Antibody Fv substitutions against Herbaspirillum UDP-glucose 4-epimerase

The target was UDP-glucose 4-epimerase from Herbaspirillum: MQAPVHHQEQYKGFHISLRCSGAQGLWEVSDVHIAHGSAMAPALFPRRQLPGRFESAGLAIERGMGWARAVIDNLDPALDGERTAS

The starting Fv, numbered sequentially along each chain, was: VH: QVQLVQSGAEVKKPGASVKVSCKASGYTFTSYYMNWVRQAPGQGLEWMGDIYVPLGDAQYDKKFQGRVTMTRDTSISTAYMELSRLRSDDTAVYYCARLSQPLVSGPGKDVWGQGTTVTVSS VL: DIQMTQSPSFLSASVGDRVTITCRASQGIYSELAWYQQKPEKAPKRLIYAASSLASGVPSRFSGSGSGTEFTLTISSLQPEDFATYYCQQGHSTPLTFGQGTKLEIK

Computed backbone of the complex, before any changes:
Amino acid sequence: MQAPVHHQEQYKGFHISLRCSGAQGLWEVSDVHIAHGSAMAPALFPRRQLPGRFESAGLAIERGMGWARAVIDNLDPALDGERTAS
Amino acid sequence: QVQLVQSGAEVKKPGASVKVSCKASGYTFTSYYMNWVRQAPGQGLEWMGDIYVPLGDAQYDKKFQGRVTMTRDTSISTAYMELSRLRSDDTAVYYCARLSQPLVSGPGKDVWGQGTTVTVSS
Amino acid sequence: DIQMTQSPSFLSASVGDRVTITCRASQGIYSELAWYQQKPEKAPKRLIYAASSLASGVPSRFSGSGSGTEFTLTISSLQPEDFATYYCQQGHSTPLTFGQGTKLEIK
């Protein structure tokens, strides 16, 4: 049994947390969490597992970070008037 | 005006497939998840899955895994849900919904399509 | 998966009454809970997000409270247009799940 690997990183003012789980030499991103500012802020979207299995935790981390950065880079600054103003 | 407009009602036989469309307007389609939720007659709401529109990554509830495919066409701001190998207990109203989450700190208003009735009968 | 249990399943009340609907999560979800109202043959409409925050355009007679596993929707003075079915929904993790619903009927 392999212990989960955790990775945390700040990106453009967002806190990214990944949990990667491994079994029988294959790894997956079992949880991804993105919050503005700090890990204690509300999540931007529901926590989820990402698709894909990888030969190492490091490859799973790369997939999760690539995904999280793409999410952050695609955020809508206008938010249809739904940001803090609503 | 933020709006989701779905394709019309469908009548299908068991074993067939149905593909429901959901056209978005009035907001940046490529910045949000699109959710699919169904409701059988007289029953509650059931989440089927979602798709992250900019990347096309979809996730499905286990109940539908292997029978559902969610896609989108960003050039026409349209999301799709296809359910295969239909059974009579798939008879329901199918909704697309932008279920808002705080992207930063704002609440986001939810937006729902009008619903598409799919009837599966012999 | 997180199961959401609402109570009661049916509630009969009069205009002007204070009504309370509860929702319990099978595990902690912080405050990542929404409440929806649905009228017959209509799509649901969000009333409350983040457990206690009022959605835009929703009357102030609606309020939400709770965190962790126990949540409450309160209507302080029931109006004729409030007779509908109410659902809680957790937004903590996928798969997203709804409570079974509470039908609020006129007494």

All structures and changes in binding were computed, not measured.

The first mutant combined heavy Q101F and G106E with light S93G and T94S, and the takeaway was that predicted binding deteriorated sharply. Light Ser93 had rested against target Arg47, while light Thr94 had made a backbone hydrogen bond to that arginine and touched target Arg48. Heavy Gln101 and Gly106 had only grazed the target. Disturbing the light CDR3 may have been costly, but the mutant could not be placed reliably, and no single substitution could be blamed. The starting design remained the running best.

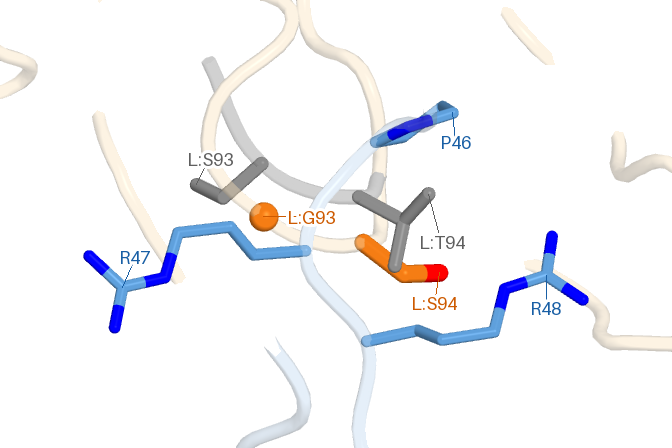
Light T94S and S93G beside target Pro46, Arg47 and Arg48, with old side chains gray, new ones orange and target residues blue. Throughout, dashed lines are the polar contacts of just the one model drawn; the text follows the consensus of the predictions, so the two can differ.

Binding was evaluated for light S93D alone, which was predicted to hurt it severely. An aspartate might seem a natural partner for target Arg47, which the serine had touched, but no dependable pose emerged. One possibility was that this site, next to a backbone pairing with the target, could not orient or solvate a carboxylate well. The serine was retained.

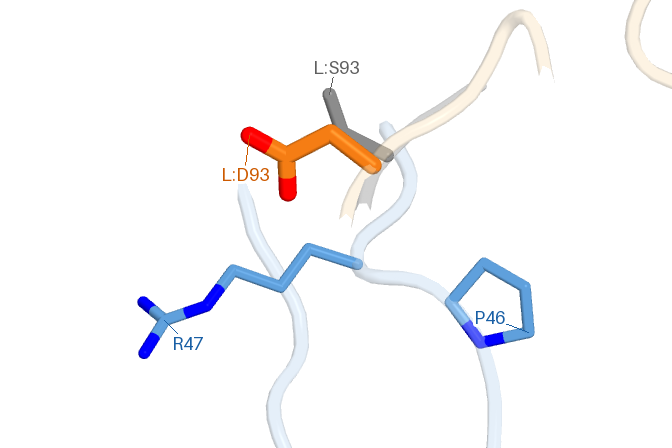
Light S93D with target Pro46 and Arg47.

With heavy T28K, L55T and Q101H plus light S93F, the modelled grip on the target was looser than before. Heavy Thr28 had hydrogen-bonded to target Asp76, and light Ser93 had lain against target Arg47. Heavy Leu55 and Gln101 had brushed target Trp67 and Leu44, respectively. Replacing two small contact residues with much larger ones could have spoiled the fit, although the new arrangement was too uncertain to tell. None was kept.

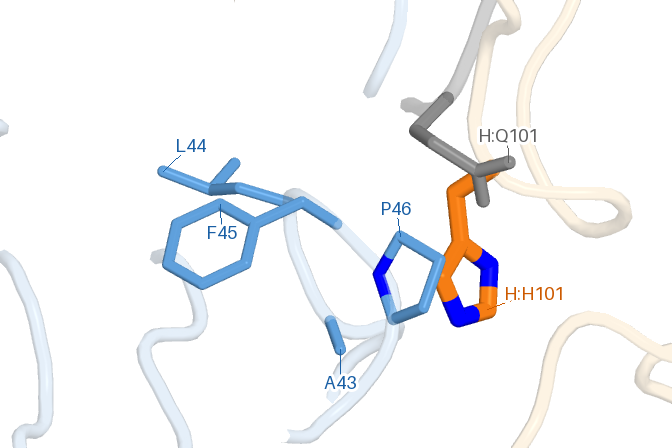
Heavy Q101H with target Ala43, Leu44, Phe45 and Pro46.

Heavy L55Y, S105G and P107L were evaluated together with light Y30W. This binder was predicted to bind far more weakly than the running best and was dropped. The old contacts offered little explanation: heavy Ser105 had no stable partner, and the others made only glancing contact. Added bulk or altered heavy CDR3 flexibility might have been responsible, but there was no trustworthy pose to check.

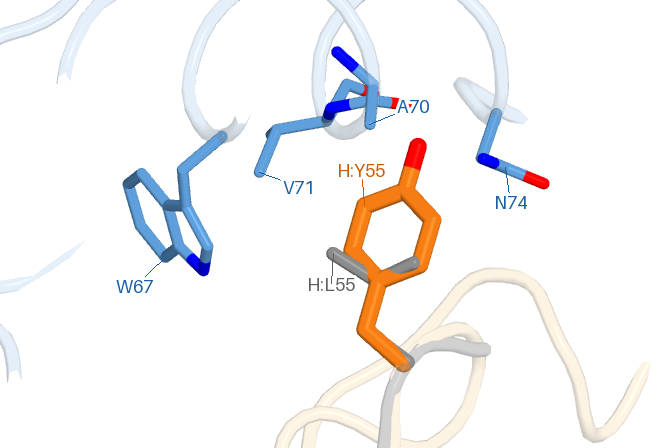
Heavy L55Y, laid onto the earlier design's pose, with target Trp67, Ala70, Val71 and Asn74.

As a mutant of the running best, light Y30F was predicted to be about equally effective. The tyrosine had skimmed target Arg47, and the phenylalanine made no lasting contact. The pose shifted, and heavy Leu103 met target Leu44, without net benefit. The hydroxyl at this peripheral site appeared to matter little, and the running best was unchanged.

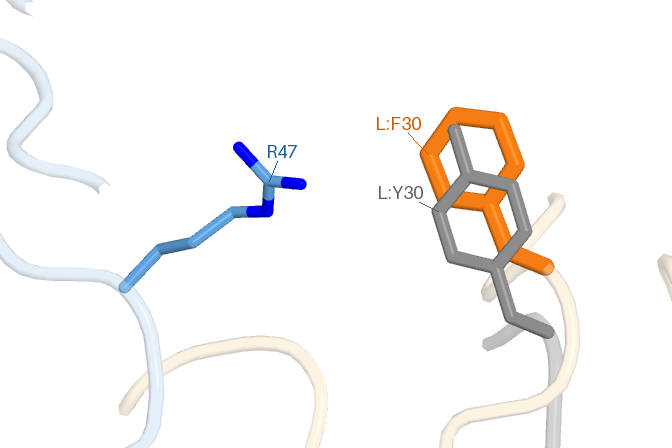
Light Y30F with target Arg47.

For the heavy P54K mutant, the computed strength of binding grew greatly. The lysine in heavy CDR2 lay against target Asn74, as the proline had. However, the pose shifted, and that asparagine gained hydrogen bonds from the heavy Thr30 backbone and from heavy Tyr52. Since the lysine formed no salt bridge, the benefit plausibly came from releasing proline's backbone constraint and letting neighboring groups reach the asparagine. This mutant became the running best.

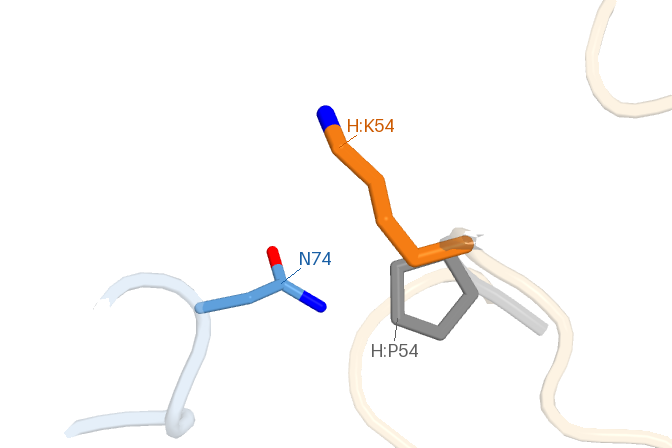
Heavy P54K with target Asn74.

The takeaway for heavy Y33F was that predicted binding improved. In heavy CDR1, the tyrosine had packed against target Phe45 and Arg48 and hydrogen-bonded to the arginine. Phenylalanine gave up that bond, kept both packing partners and also reached target Trp67. This largely aromatic patch seemed to suit a plain ring better than one whose hydroxyl had to shed water. The substitution was carried forward alongside heavy P54K.

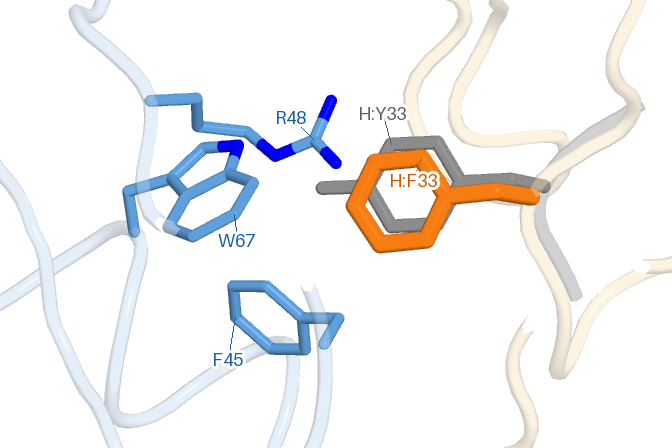
Heavy Y33F with target Phe45, Arg48 and Trp67.

Binding was evaluated for light H92Y, which neither helped nor hurt appreciably in the prediction. Tyrosine preserved the histidine's packing and backbone-to-backbone hydrogen bond with target Arg47. A further hydrogen bond to that arginine disappeared, as did its salt bridge with light Glu32. The larger ring may have compensated, or the lost bonds may have been worth little. The running best kept its histidine.

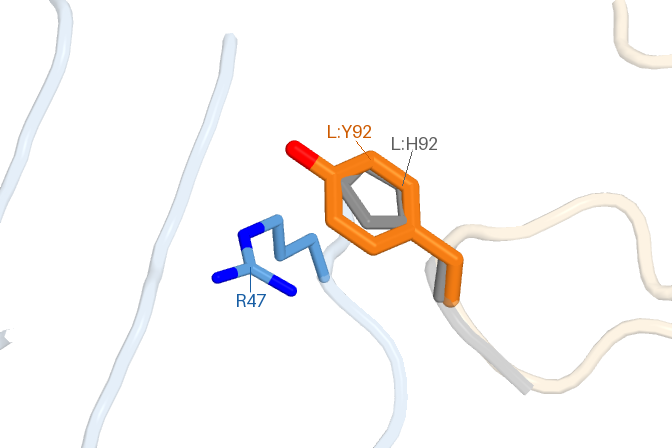
Light H92Y with target Arg47.

The light G91Y mutant's modelled grip was hardly tighter or looser than before. Despite its size, tyrosine only grazed target Pro46, just as glycine had, and neighboring light His92 lost a hydrogen bond to target Arg47. The ring was apparently accommodated without finding a useful surface to cover, and it was not adopted.

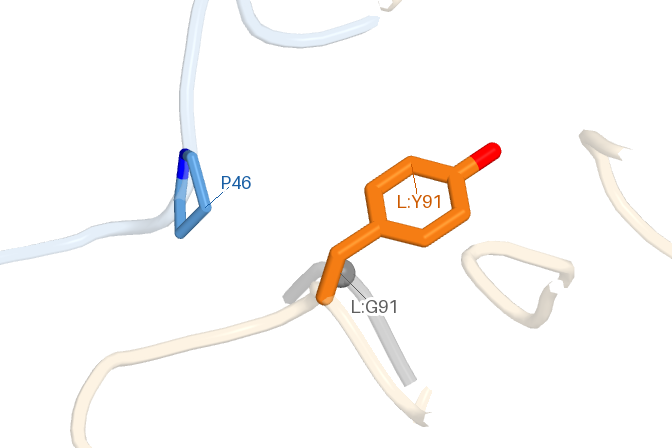
Light G91Y with target Pro46.

Heavy S31V and Y52L were evaluated with light G91I and T94W. This binder was expected to bind much more weakly than the running best. Heavy Ser31 and Tyr52 had both hydrogen-bonded to target Asn74, which valine and leucine side chains cannot do. Light Thr94 had bonded to the backbone of target Arg47, where tryptophan might have been too bulky, and light Gly91 had sat near target Pro46. With no reliable pose, these possible causes could not be separated. The set was discarded.

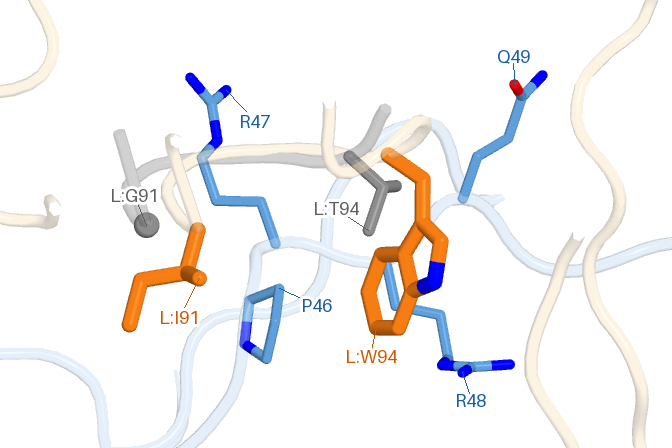
Light T94W and G91I with target Pro46, Arg47, Arg48 and Gln49.

As a mutant of the running best, heavy L103F was a similarly effective binder in the model. The leucine in heavy CDR3 had leaned on target Leu79, whereas phenylalanine met target Phe14, Leu75 and Pro77. This looked like an even exchange of hydrophobic surfaces, in which touching more residues brought no advantage. Leucine stayed.

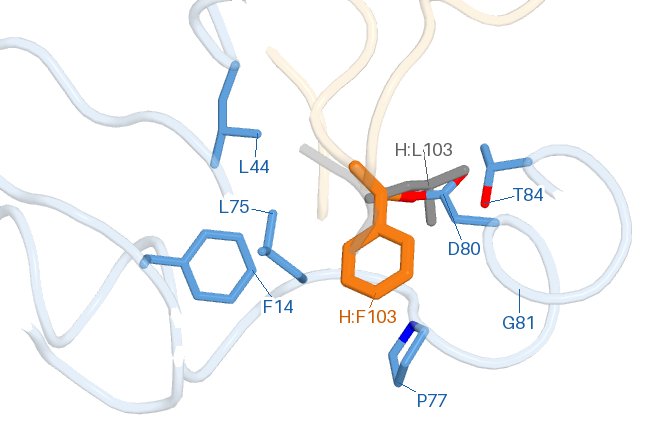
Heavy L103F with nearby target residues, including Phe14, Leu75 and Pro77.

For the heavy P102S mutant, the predicted strength of binding persisted at about the same level. Proline had packed against target Leu44, while serine made only faint contact with target Asp76 and Leu79. That packing was apparently dispensable, or was offset by a more adaptable loop. The running best did not change.

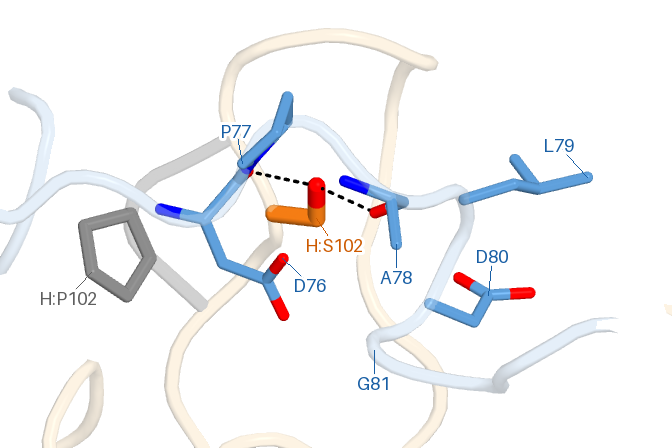
Heavy P102S, with the old binder laid onto the new pose, near target Asp76, Pro77 and Leu79.

For heavy F33I and L55W with light H92F and T94D, the takeaway was a steep deterioration in computed binding. Heavy Phe33 had contacted target Phe45, Arg48 and Trp67, with heavy Leu55 also resting on that tryptophan. Light His92 and Thr94 had held the backbone of target Arg47. Losing the ring at heavy position 33, crowding the tryptophan or putting a charge beside the backbone pairing could each have contributed, but the mutant's placement was unresolved. None was carried forward.

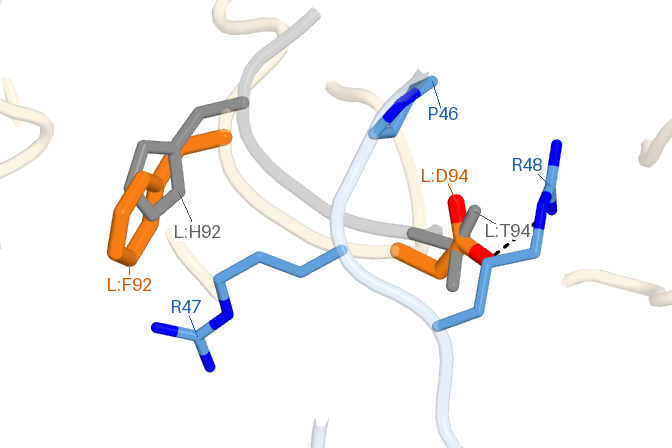
Light H92F and T94D with target Pro46, Arg47 and Arg48.

Binding was evaluated for heavy P102S, G106S and K109L with light H92Y, which together were predicted to help it. Heavy Ser102 exchanged proline's contact with target Leu44 for a hydrogen bond to target Glu82. Heavy Ser106 brushed target Pro42, where glycine had lacked a steady partner, and heavy position 109 had none before or after. Light Tyr92 kept the packing and backbone pairing with target Arg47, although that arginine again lost a hydrogen bond and its salt bridge to light Glu32.

The pose also shifted. Heavy Thr28 gained a hydrogen bond to target Asp76, heavy Leu99 met target Phe45, and heavy Gln59 replaced light Thr94 against target Arg48, while heavy Leu55 left target Trp67. Heavy P102S and light H92Y had each been neutral alone, so the gain may have come from the other substitutions or from the combination. All four entered the running best.

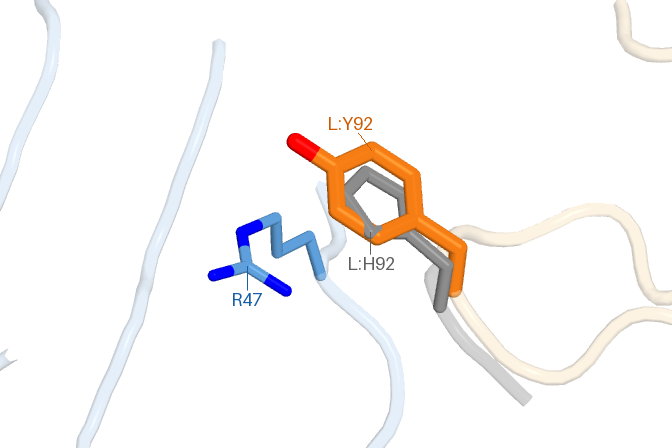
Light H92Y with target Arg47.

The heavy V104K mutant's predicted grip was essentially no tighter or looser than before. Valine and lysine both only skimmed target Pro42 and Glu82. The new charge formed no salt bridge with the glutamate, perhaps because it remained in solvent, and valine was retained.

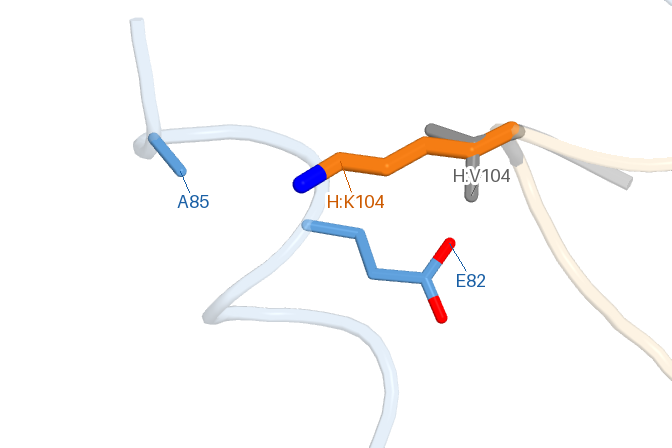
Heavy V104K with target Glu82 and Ala85.

The best design overall carried heavy Y33F, P54K, P102S, G106S and K109L with light H92Y. It had a confidently modelled interface and was predicted to bind far better than the start. Its sequence was: VH: QVQLVQSGAEVKKPGASVKVSCKASGYTFTSYFMNWVRQAPGQGLEWMGDIYVKLGDAQYDKKFQGRVTMTRDTSISTAYMELSRLRSDDTAVYYCARLSQSLVSSPGLDVWGQGTTVTVSS VL: DIQMTQSPSFLSASVGDRVTITCRASQGIYSELAWYQQKPEKAPKRLIYAASSLASGVPSRFSGSGSGTEFTLTISSLQPEDFATYYCQQGYSTPLTFGQGTKLEIK

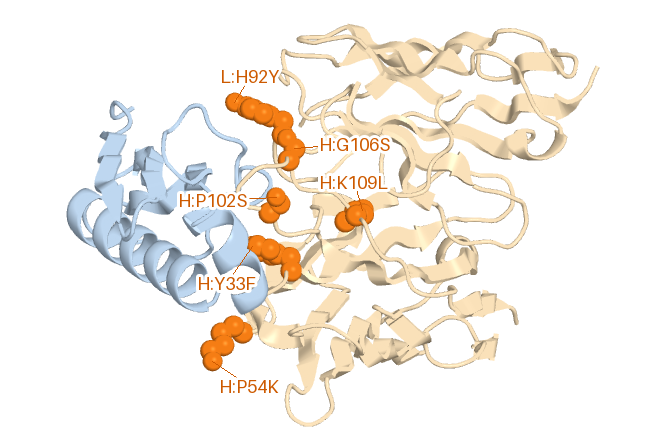
The whole final complex, with the target pale blue, the binder pale orange and side chains that differ from the start as orange spheres.

Taken together, the predictions favored a binder that surrounded target Asn74 and Asp76 with hydrogen-bonding groups, supplied by heavy Thr28, Ser31, Tyr32, Tyr52 and the Thr30 backbone. The clearest individual preferences were lysine over proline at heavy position 54 and phenylalanine over tyrosine at heavy position 33, against target Phe45, Arg48 and Trp67. Acidic heavy Asp50 and Asp57 paired with target Arg48 and Arg63, respectively, although neither was varied.

In heavy CDR3, the favored design placed nonpolar Leu99 and Pro107 along target Leu44 to Pro46, hydrophobic Leu103 against target Phe14 and Leu79, and polar Gln101 and Ser102 toward the target's Asp76 backbone and Glu82. In light CDR3, it kept backbone bonds from positions 92 and 94 to target Arg47, with small, neutral Ser93 and Thr94, and with Leu96 against target Pro46.

The predictions argued directly against aspartate at light position 93. They argued more tentatively against stripping the hydroxyls from heavy positions 31 and 52, removing the ring at heavy position 33 or replacing light Thr94, since those substitutions came only in groups. Single substitutions that added bulk or charge at glancing contacts brought no predicted gain.